Researcher: How does a nanobody grip a site where aromatic and aliphatic side chains lie among acidic ones, spread over a helix and neighbouring strands? The target is a peptidase M28 domain-containing protein.

Target sequence: MTKTFGTALNCIDGRTQIPVTKWLKRHFGVDYVDLITEPGMDRVLSQATYIELDRIRKNAVISIEAHHSKVIVVVGHYDCAANPVSDEQHFKDIQASVQTVRSWCLPVVVVGLWVDQFSDVYVIC

Starting nanobody: DVQLVESGGGLVQPGGSLRLSCAASGFTSSIKFMGWFRQAPGKEREFIGAIFRRNDATFYAVSVKGRFTISRDNSKNTLYLQMNSLRPEDTAVYYCAAQEATNIVDPNYYDYWGQGTLVTVSS

This is the structural model for those sequences.
């Protein structure tokens, strides 16, 4: 069987990376997760300059084209130093970030995820 | 047993307001989210918004951003949906729902549903 990949647009915060990887393996059955990070990814994808967005997009394209990734997840989380806002604002940032990633028109499903203080992973959008 | 009963639906003019109520009972501590959905004729159920039971944090579908507000009255176990600036496309049966799972937007993950209340927006 061909090994399968998923793609995570994630915060650099290490508290979130294993929970998100486990979520992708459980829900999409992927063998590997390509991890693309920025401090406060939900803020970056919702607000960043063309230069930052273009770099993130190019990395996502590599994951899709070279690894045939099945899914992109966009991740926000509690207690984020680079995006120190309320849970409600994080939910809005994740929604906006998913819209940004969907505007890239990549041939995969895009899911917005929230990671809470108990390492539970929630589907936001 | 968990029960959800919606009320407050009716006929309203475009631009008008309406407040829906959802009387909730029998909740266990395992229920994490309460939400509102709607279903227009011939369409799938559409997520409107949800409220996190632990801290009352709310989030909304883009389609209703700025027009609808979800709140709770914990002393009466009632969930509210305040709908403002109503449009004909808001016409639907509105459902209150609750879940123990963590997929907030997918109706298939909601374990408990009310019977629905009809909202008609027409001149």
């Amino acid at each position: 069987m061909t090994k399968t990949f998923g793609t995570a647009l994630n915060c650099i915060d290490g508290r979130t990376q294993i929970p998100v990887t486990k979520w992708l393996k459980r829900h999409f059955g992927v063998d590997y997760v390509d991890l693309i990070t920025e401090p406060g990814m939900d803020r970056v994808l919702s607000q960043a300059t063309y230069i930052e967005l273009d770099r993130i997009r190019k990395n996502a394209v590599i994951s899709i084209e070279a690894h045939h990734s099945k899914v992109i997840v966009v991740v926000g989380h509690y207690d984020c130093a680079a995006n120190p806002v309320s849970d409600e604002q994080h939910f809005k940032d994740i929604q906006a970030s998913v819209q940004t990633v969907r505007s890239w028109c990549l041939p995969v499903v895009v899911v917005g995820l929230w990671v809470d203080q108990f390492s539970d992973v929630y589907v936001i959008c | 047993d968990v029960q959800l009963v919606e009320s407050g639906g009716g006929l309203v003019q475009p631009g008008g307001s309406l407040r829906l109520s959802c009387a909730a009972s029998g909740f266990t501590s395992s229920i994490k989210f309460m939400g509102w959905f709607r279903q227009a004729p011939g369409k799938e159920r559409e997520f409107i918004g949800a409220i996190f039971r632990r801290n009352d944090a709310t989030f909304y579908a883009v389609s209703v951003k700025g027009r609808f507000t979800i709140s709770r009255d914990n002393s009466k176990n009632t969930l509210y949906l305040q709908m403002n600036s109503l449009r004909p496309e808001d016409t639907a049966v509105y459902y209150c729902a609750a879940q123990e799972a963590t997929n907030i937007v997918d109706p298939n993950y909601y374990d408990y549903w009310g019977q629905g209340t009809l909202v008609t927006v027409s001149s």

Modeller: It has to cover the greasy groups while finding partners for the polar ones it takes out of water. All structures and binding effects here are computed, and none has been tested by experiment. Numbering is sequential along each chain, with no antibody scheme.

Researcher: With the starting nanobody as the template, what does A to G at position 57, in CDR2, do?

Modeller: The mutant comes out far behind in the prediction, with no reliable bound arrangement. A57 only grazes the target's helix at D87, E88 and F91, so lost contact explains little. Glycine may make the loop too flexible.

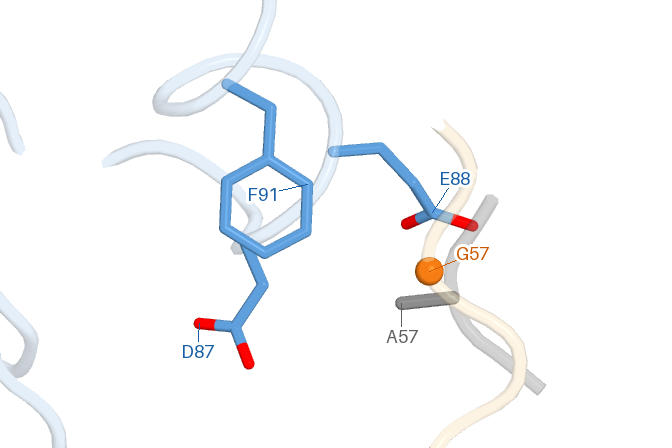
A to G at position 57 beside target D87, E88 and F91, with the old side chain gray, the new one orange and target residues blue. Dashes in these pictures mark polar contacts in a single prediction; the discussion ignores those that don't recur across predictions.

Researcher: And T to V next door, at position 58?

Modeller: Predicted affinity is essentially unchanged, and the template keeps threonine. Valine retains the backbone hydrogen bond to target E88 but lacks the hydroxyl for the side-chain one. New packing of binder F52 against target Y122, and binder R54 against target F118, may compensate.

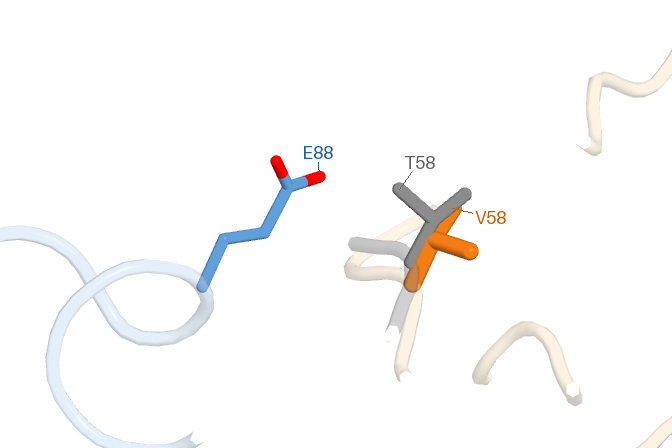
T to V at position 58, with target E88.

Researcher: What about F to W at position 59, also in CDR2?

Modeller: This mutant is predicted to bind more tightly and becomes the template. Phenylalanine rests against target F91. The larger tryptophan keeps that contact and reaches target I124, packing against it and donating a hydrogen bond to its backbone. Binder A57 also settles against the helix.

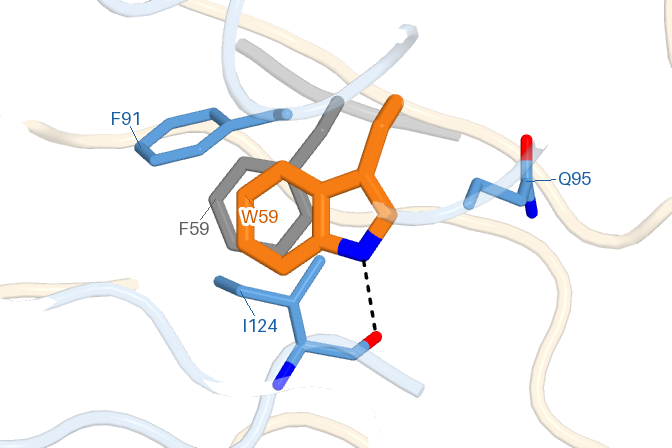
F to W at position 59, with target F91, Q95 and I124.

Researcher: In CDR3, how does N to S at position 103 fare?

Modeller: Predicted affinity falls sharply. Asparagine lies against target V123, whereas the serine mutant has no convincing placement. The shorter side chain may fit that spot poorly.

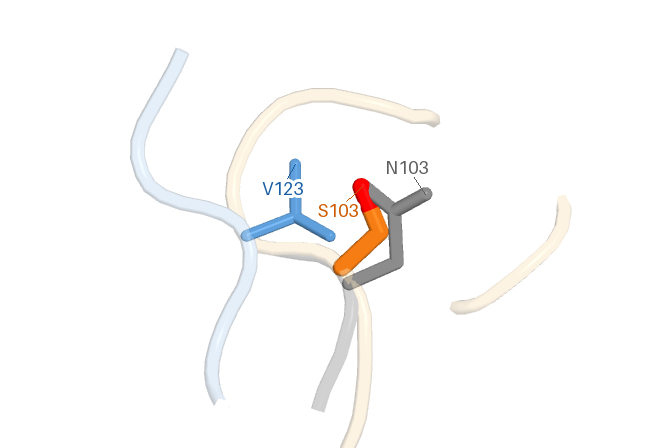
N to S at position 103, overlaid on the template's pose, with target V123.

Researcher: What happens with N to E at position 55, in CDR2?

Modeller: It is computed to be strongly unfavorable. N55 hydrogen-bonds to target D87, and with glutamate no dependable complex emerges. Replacing an amide donor with a negative charge beside an aspartate plausibly turns attraction into repulsion.

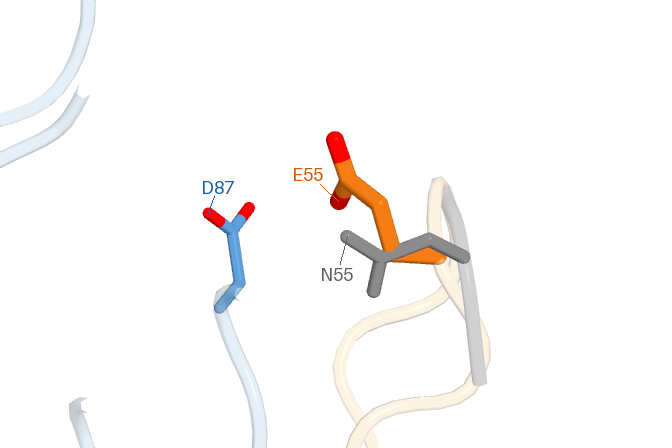
N to E at position 55, with target D87.

Researcher: And F to A at position 52, in the same loop?

Modeller: That mutant is predicted to bind much more weakly. The phenyl ring sits against target F91 and W114, while the alanine version cannot be placed with confidence. A methyl group probably leaves this aromatic patch uncovered.

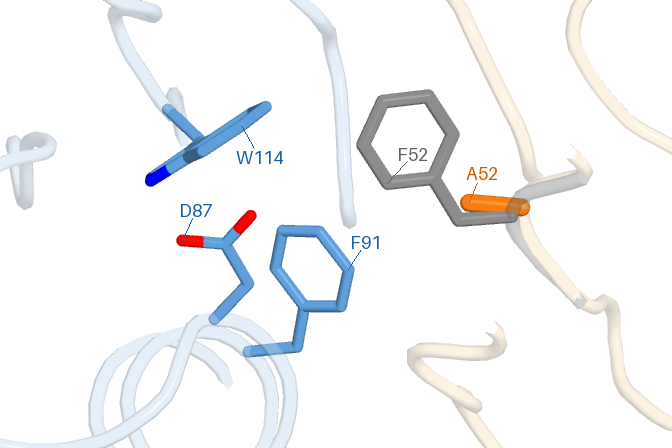
F to A at position 52, overlaid on the template's pose, with target D87, F91 and W114.

Researcher: What does N to H at position 103 give?

Modeller: A large fall in predicted affinity. Asparagine's contact with target V123 gives way to an uncertain binding mode. Histidine can also donate and accept hydrogen bonds, so polarity alone seems insufficient here.

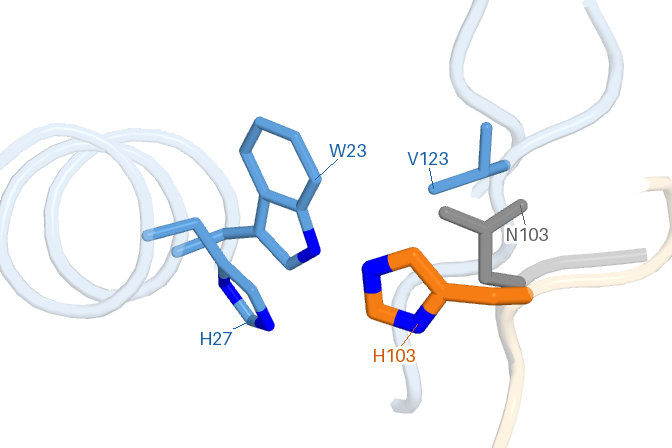
N to H at position 103, with target W23, H27 and V123.

Researcher: How about N to Y at position 55?

Modeller: It finishes far behind the template in the prediction, with no trustworthy pose. Tyrosine is uncharged, so repulsion cannot explain both mutations here. The likelier common cause is losing a short amide that fits against target D87.

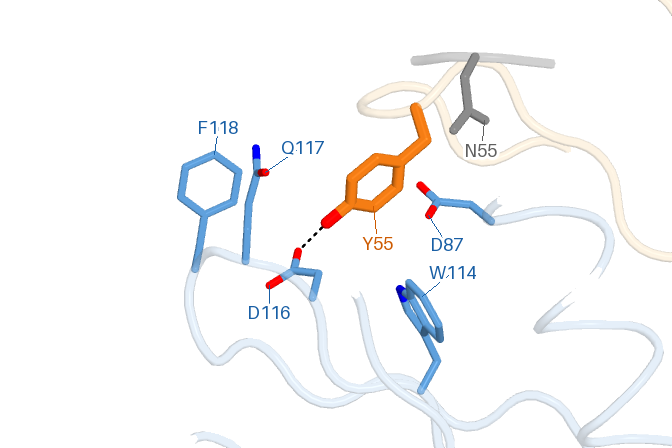
N to Y at position 55, with target D87, W114, D116, Q117 and F118.

Researcher: In CDR1, what comes of F to I at position 33?

Modeller: Predicted affinity rises, and this becomes the template. Both residues touch target Y122, but the surroundings shift. Binder F52 now meets Y122 too, and binder R54 gains a salt bridge to target D116 and packing against F118. Meanwhile binder A57 loses its packing with target D87 and E88, and framework Y60 its backbone hydrogen bond to target Q95. The smaller residue may let CDR2 settle toward the strands.

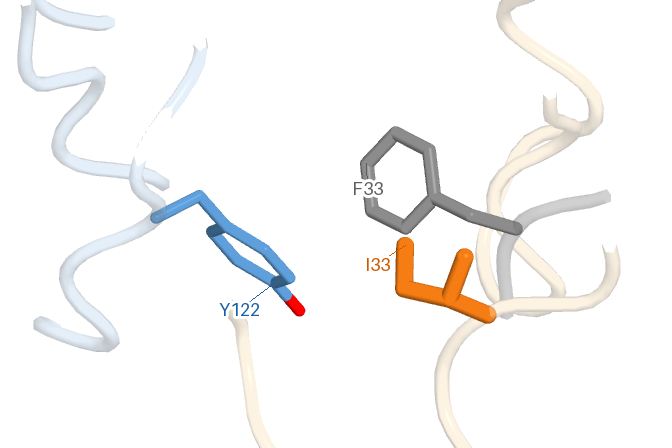
F to I at position 33, with target Y122.

Researcher: And N to G at position 103?

Modeller: The mutation is computed to be highly unfavorable, leaving no well-defined complex. Glycine removes the side chain that meets target V123 and may also loosen CDR3.

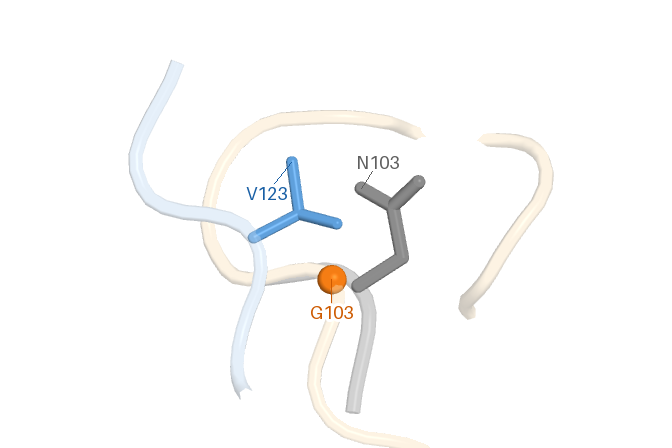
N to G at position 103, with target V123.

Researcher: What is the effect of W to Y at position 59?

Modeller: The mutant is predicted to bind more weakly, so tryptophan stays. In this template it lies against target F91, K92, Q95 and I124. Tyrosine gains a hydrogen bond to Q95 but loses the K92 contact and the bond to the I124 backbone, apparently a poor trade.

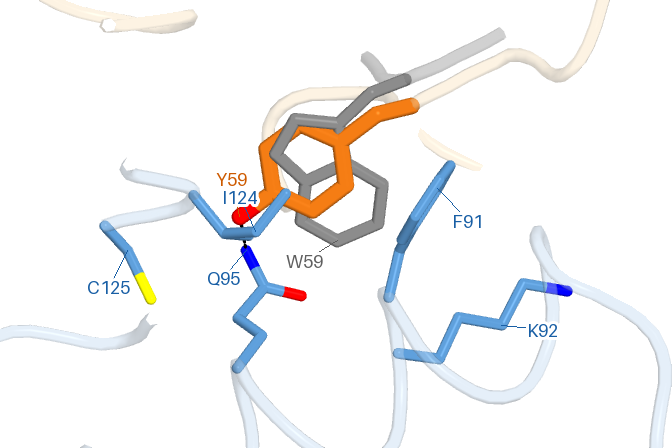
W to Y at position 59, with target F91, K92, Q95, I124 and C125.

Researcher: How does R to G at position 54, in CDR2, turn out?

Modeller: Predicted affinity falls steeply, and the mutant's position on the target is unresolved. Arginine forms salt bridges with target D116 and D120 and leans on F118. Glycine offers neither charge nor bulk, and either loss could matter.

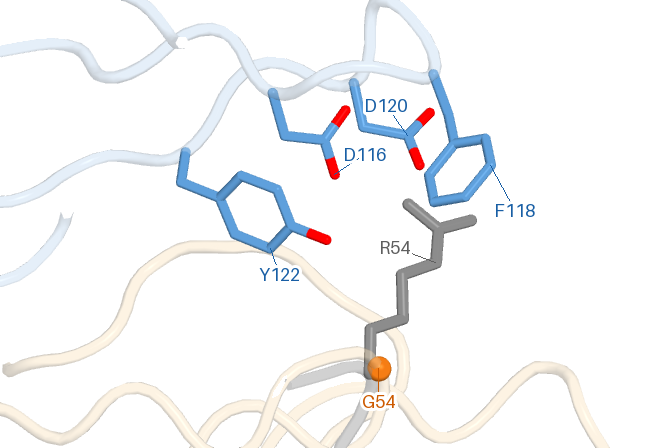
R to G at position 54, with target D116, F118, D120 and Y122.

Researcher: What about I to F at position 104, in CDR3?

Modeller: It comes out behind in the prediction. Phenylalanine keeps isoleucine's contact with target Y122 and backbone pairing with V123, and adds contacts with F91 and I124. However, binder F52 trades target F91 for W114, and binder K32 and R54 lose their salt bridges to target D120. The ring may crowd its neighbours, even though binder A57 and W59 gain some packing.

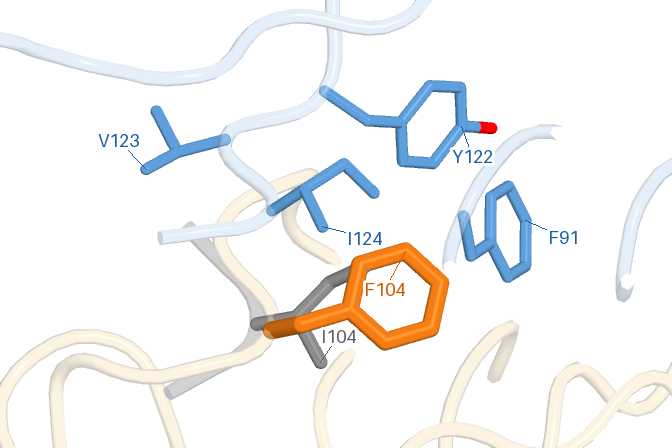
I to F at position 104, with target F91, Y122, V123 and I124.

Researcher: And D to E at position 56, in CDR2?

Modeller: The prediction puts it about level, so the template stands. Either acid merely brushes target E88. Binder K32 swaps its salt bridge to target D120 for contact with Y122, which binder I104 stops touching, with no clear net effect.

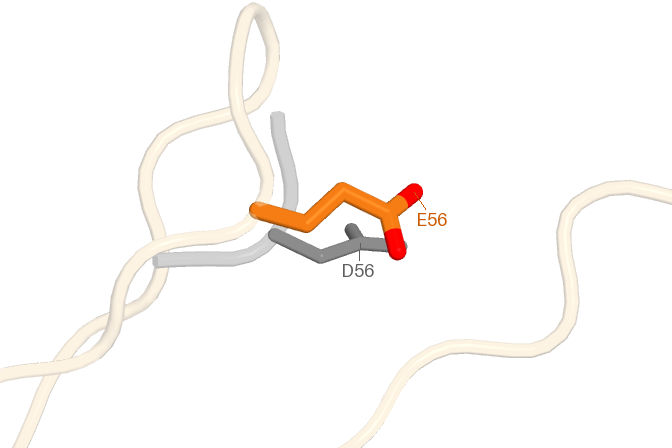
D to E at position 56, with no target residue near enough to draw.

Researcher: What does N to Y at position 103 do?

Modeller: This mutant is predicted to bind far more weakly. Tyrosine keeps the contact with target V123, reaches W23 and H27, and hydrogen-bonds to H27, while binder T58 loses its side-chain bond to target E88. These contacts don't explain so large a drop. Since serine, histidine and glycine also fare badly, asparagine may support the loop's shape.

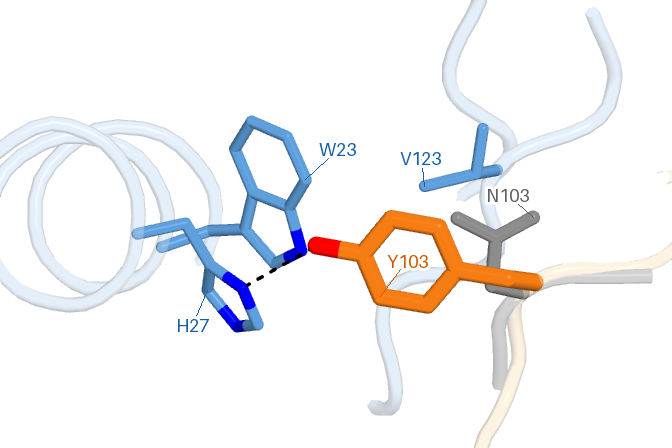
N to Y at position 103, with target W23, H27 and V123.

Researcher: How about I to V at position 104?

Modeller: It is computed to be favorable and joins the template. Valine preserves the packing with target Y122 and the backbone bond to V123, and now nestles against V123 as well. Binder K32 loses its salt bridge to target D120. Given the phenylalanine result, a compact residue seems to sit best against this strand.

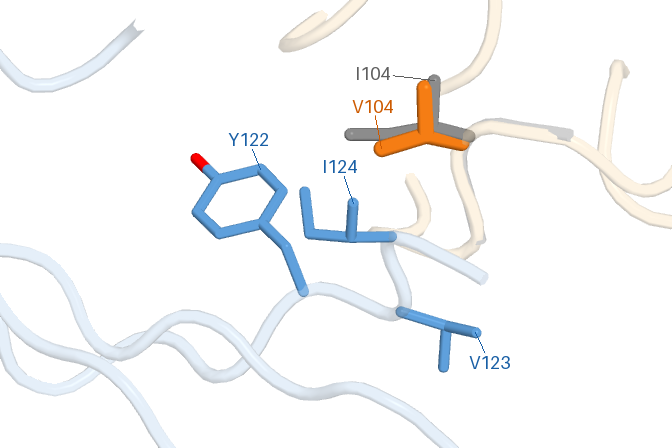
I to V at position 104, with target Y122, V123 and I124.

Researcher: And W to F at position 59 on this template?

Modeller: Predicted affinity falls, and tryptophan is retained. Phenylalanine still touches target F91, Q95 and I124, and binder K32 regains its salt bridge. But like tyrosine, it gives up target K92 and the hydrogen bond to the I124 backbone, suggesting that the indole's reach, its NH or both matter.

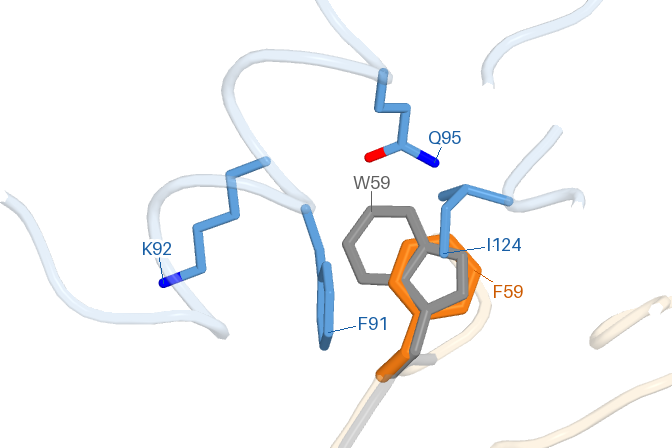
W to F at position 59, with target F91, K92, Q95 and I124.

Researcher: Which design is best overall?

Modeller: The one combining F to I at position 33, F to W at position 59 and I to V at position 104. It comes out far ahead of the start in the prediction, with a confidently modelled interface.

Its sequence: DVQLVESGGGLVQPGGSLRLSCAASGFTSSIKIMGWFRQAPGKEREFIGAIFRRNDATWYAVSVKGRFTISRDNSKNTLYLQMNSLRPEDTAVYYCAAQEATNVVDPNYYDYWGQGTLVTVSS

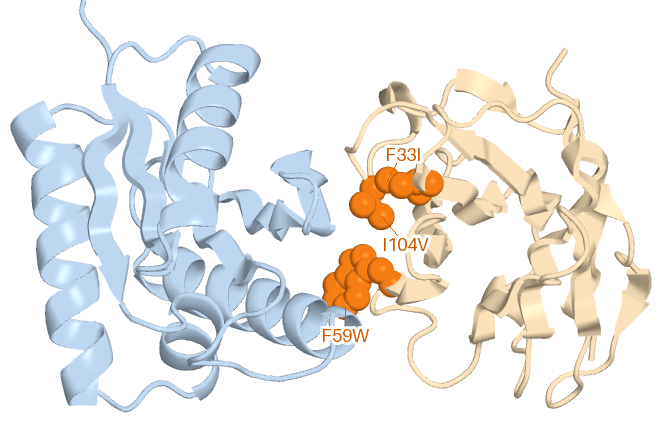
The whole final complex, with the target pale blue, the binder pale orange and the side chains that differ from the start as orange spheres.

Researcher: So what does this target want from a binder?

Modeller: The predictions favor a CDR3 that pairs its backbone with target V123 through binder positions 102 and 104, with asparagine at 103 and a compact valine at 104. In CDR1, they prefer isoleucine to phenylalanine at 33, against target Y122.

In CDR2, they favor aromatic cover for target F91: phenylalanine at 52, which also meets Y122, and tryptophan at 59, which spans from the helix to the I124 backbone. The target's acids are matched by arginine at 54, for D116 and D120, and asparagine at 55, for D87. Binder positions 56 and 58 tolerate the conservative mutations tried, and the K32 salt bridge appears dispensable.

They argue against stripping the side chains at 52, 54 or 57, replacing the asparagines at 55 or 103, or putting a smaller ring at 59 or a bulky one at 104. Extra contacts seem to help only when they suit the fit of the surrounding loops.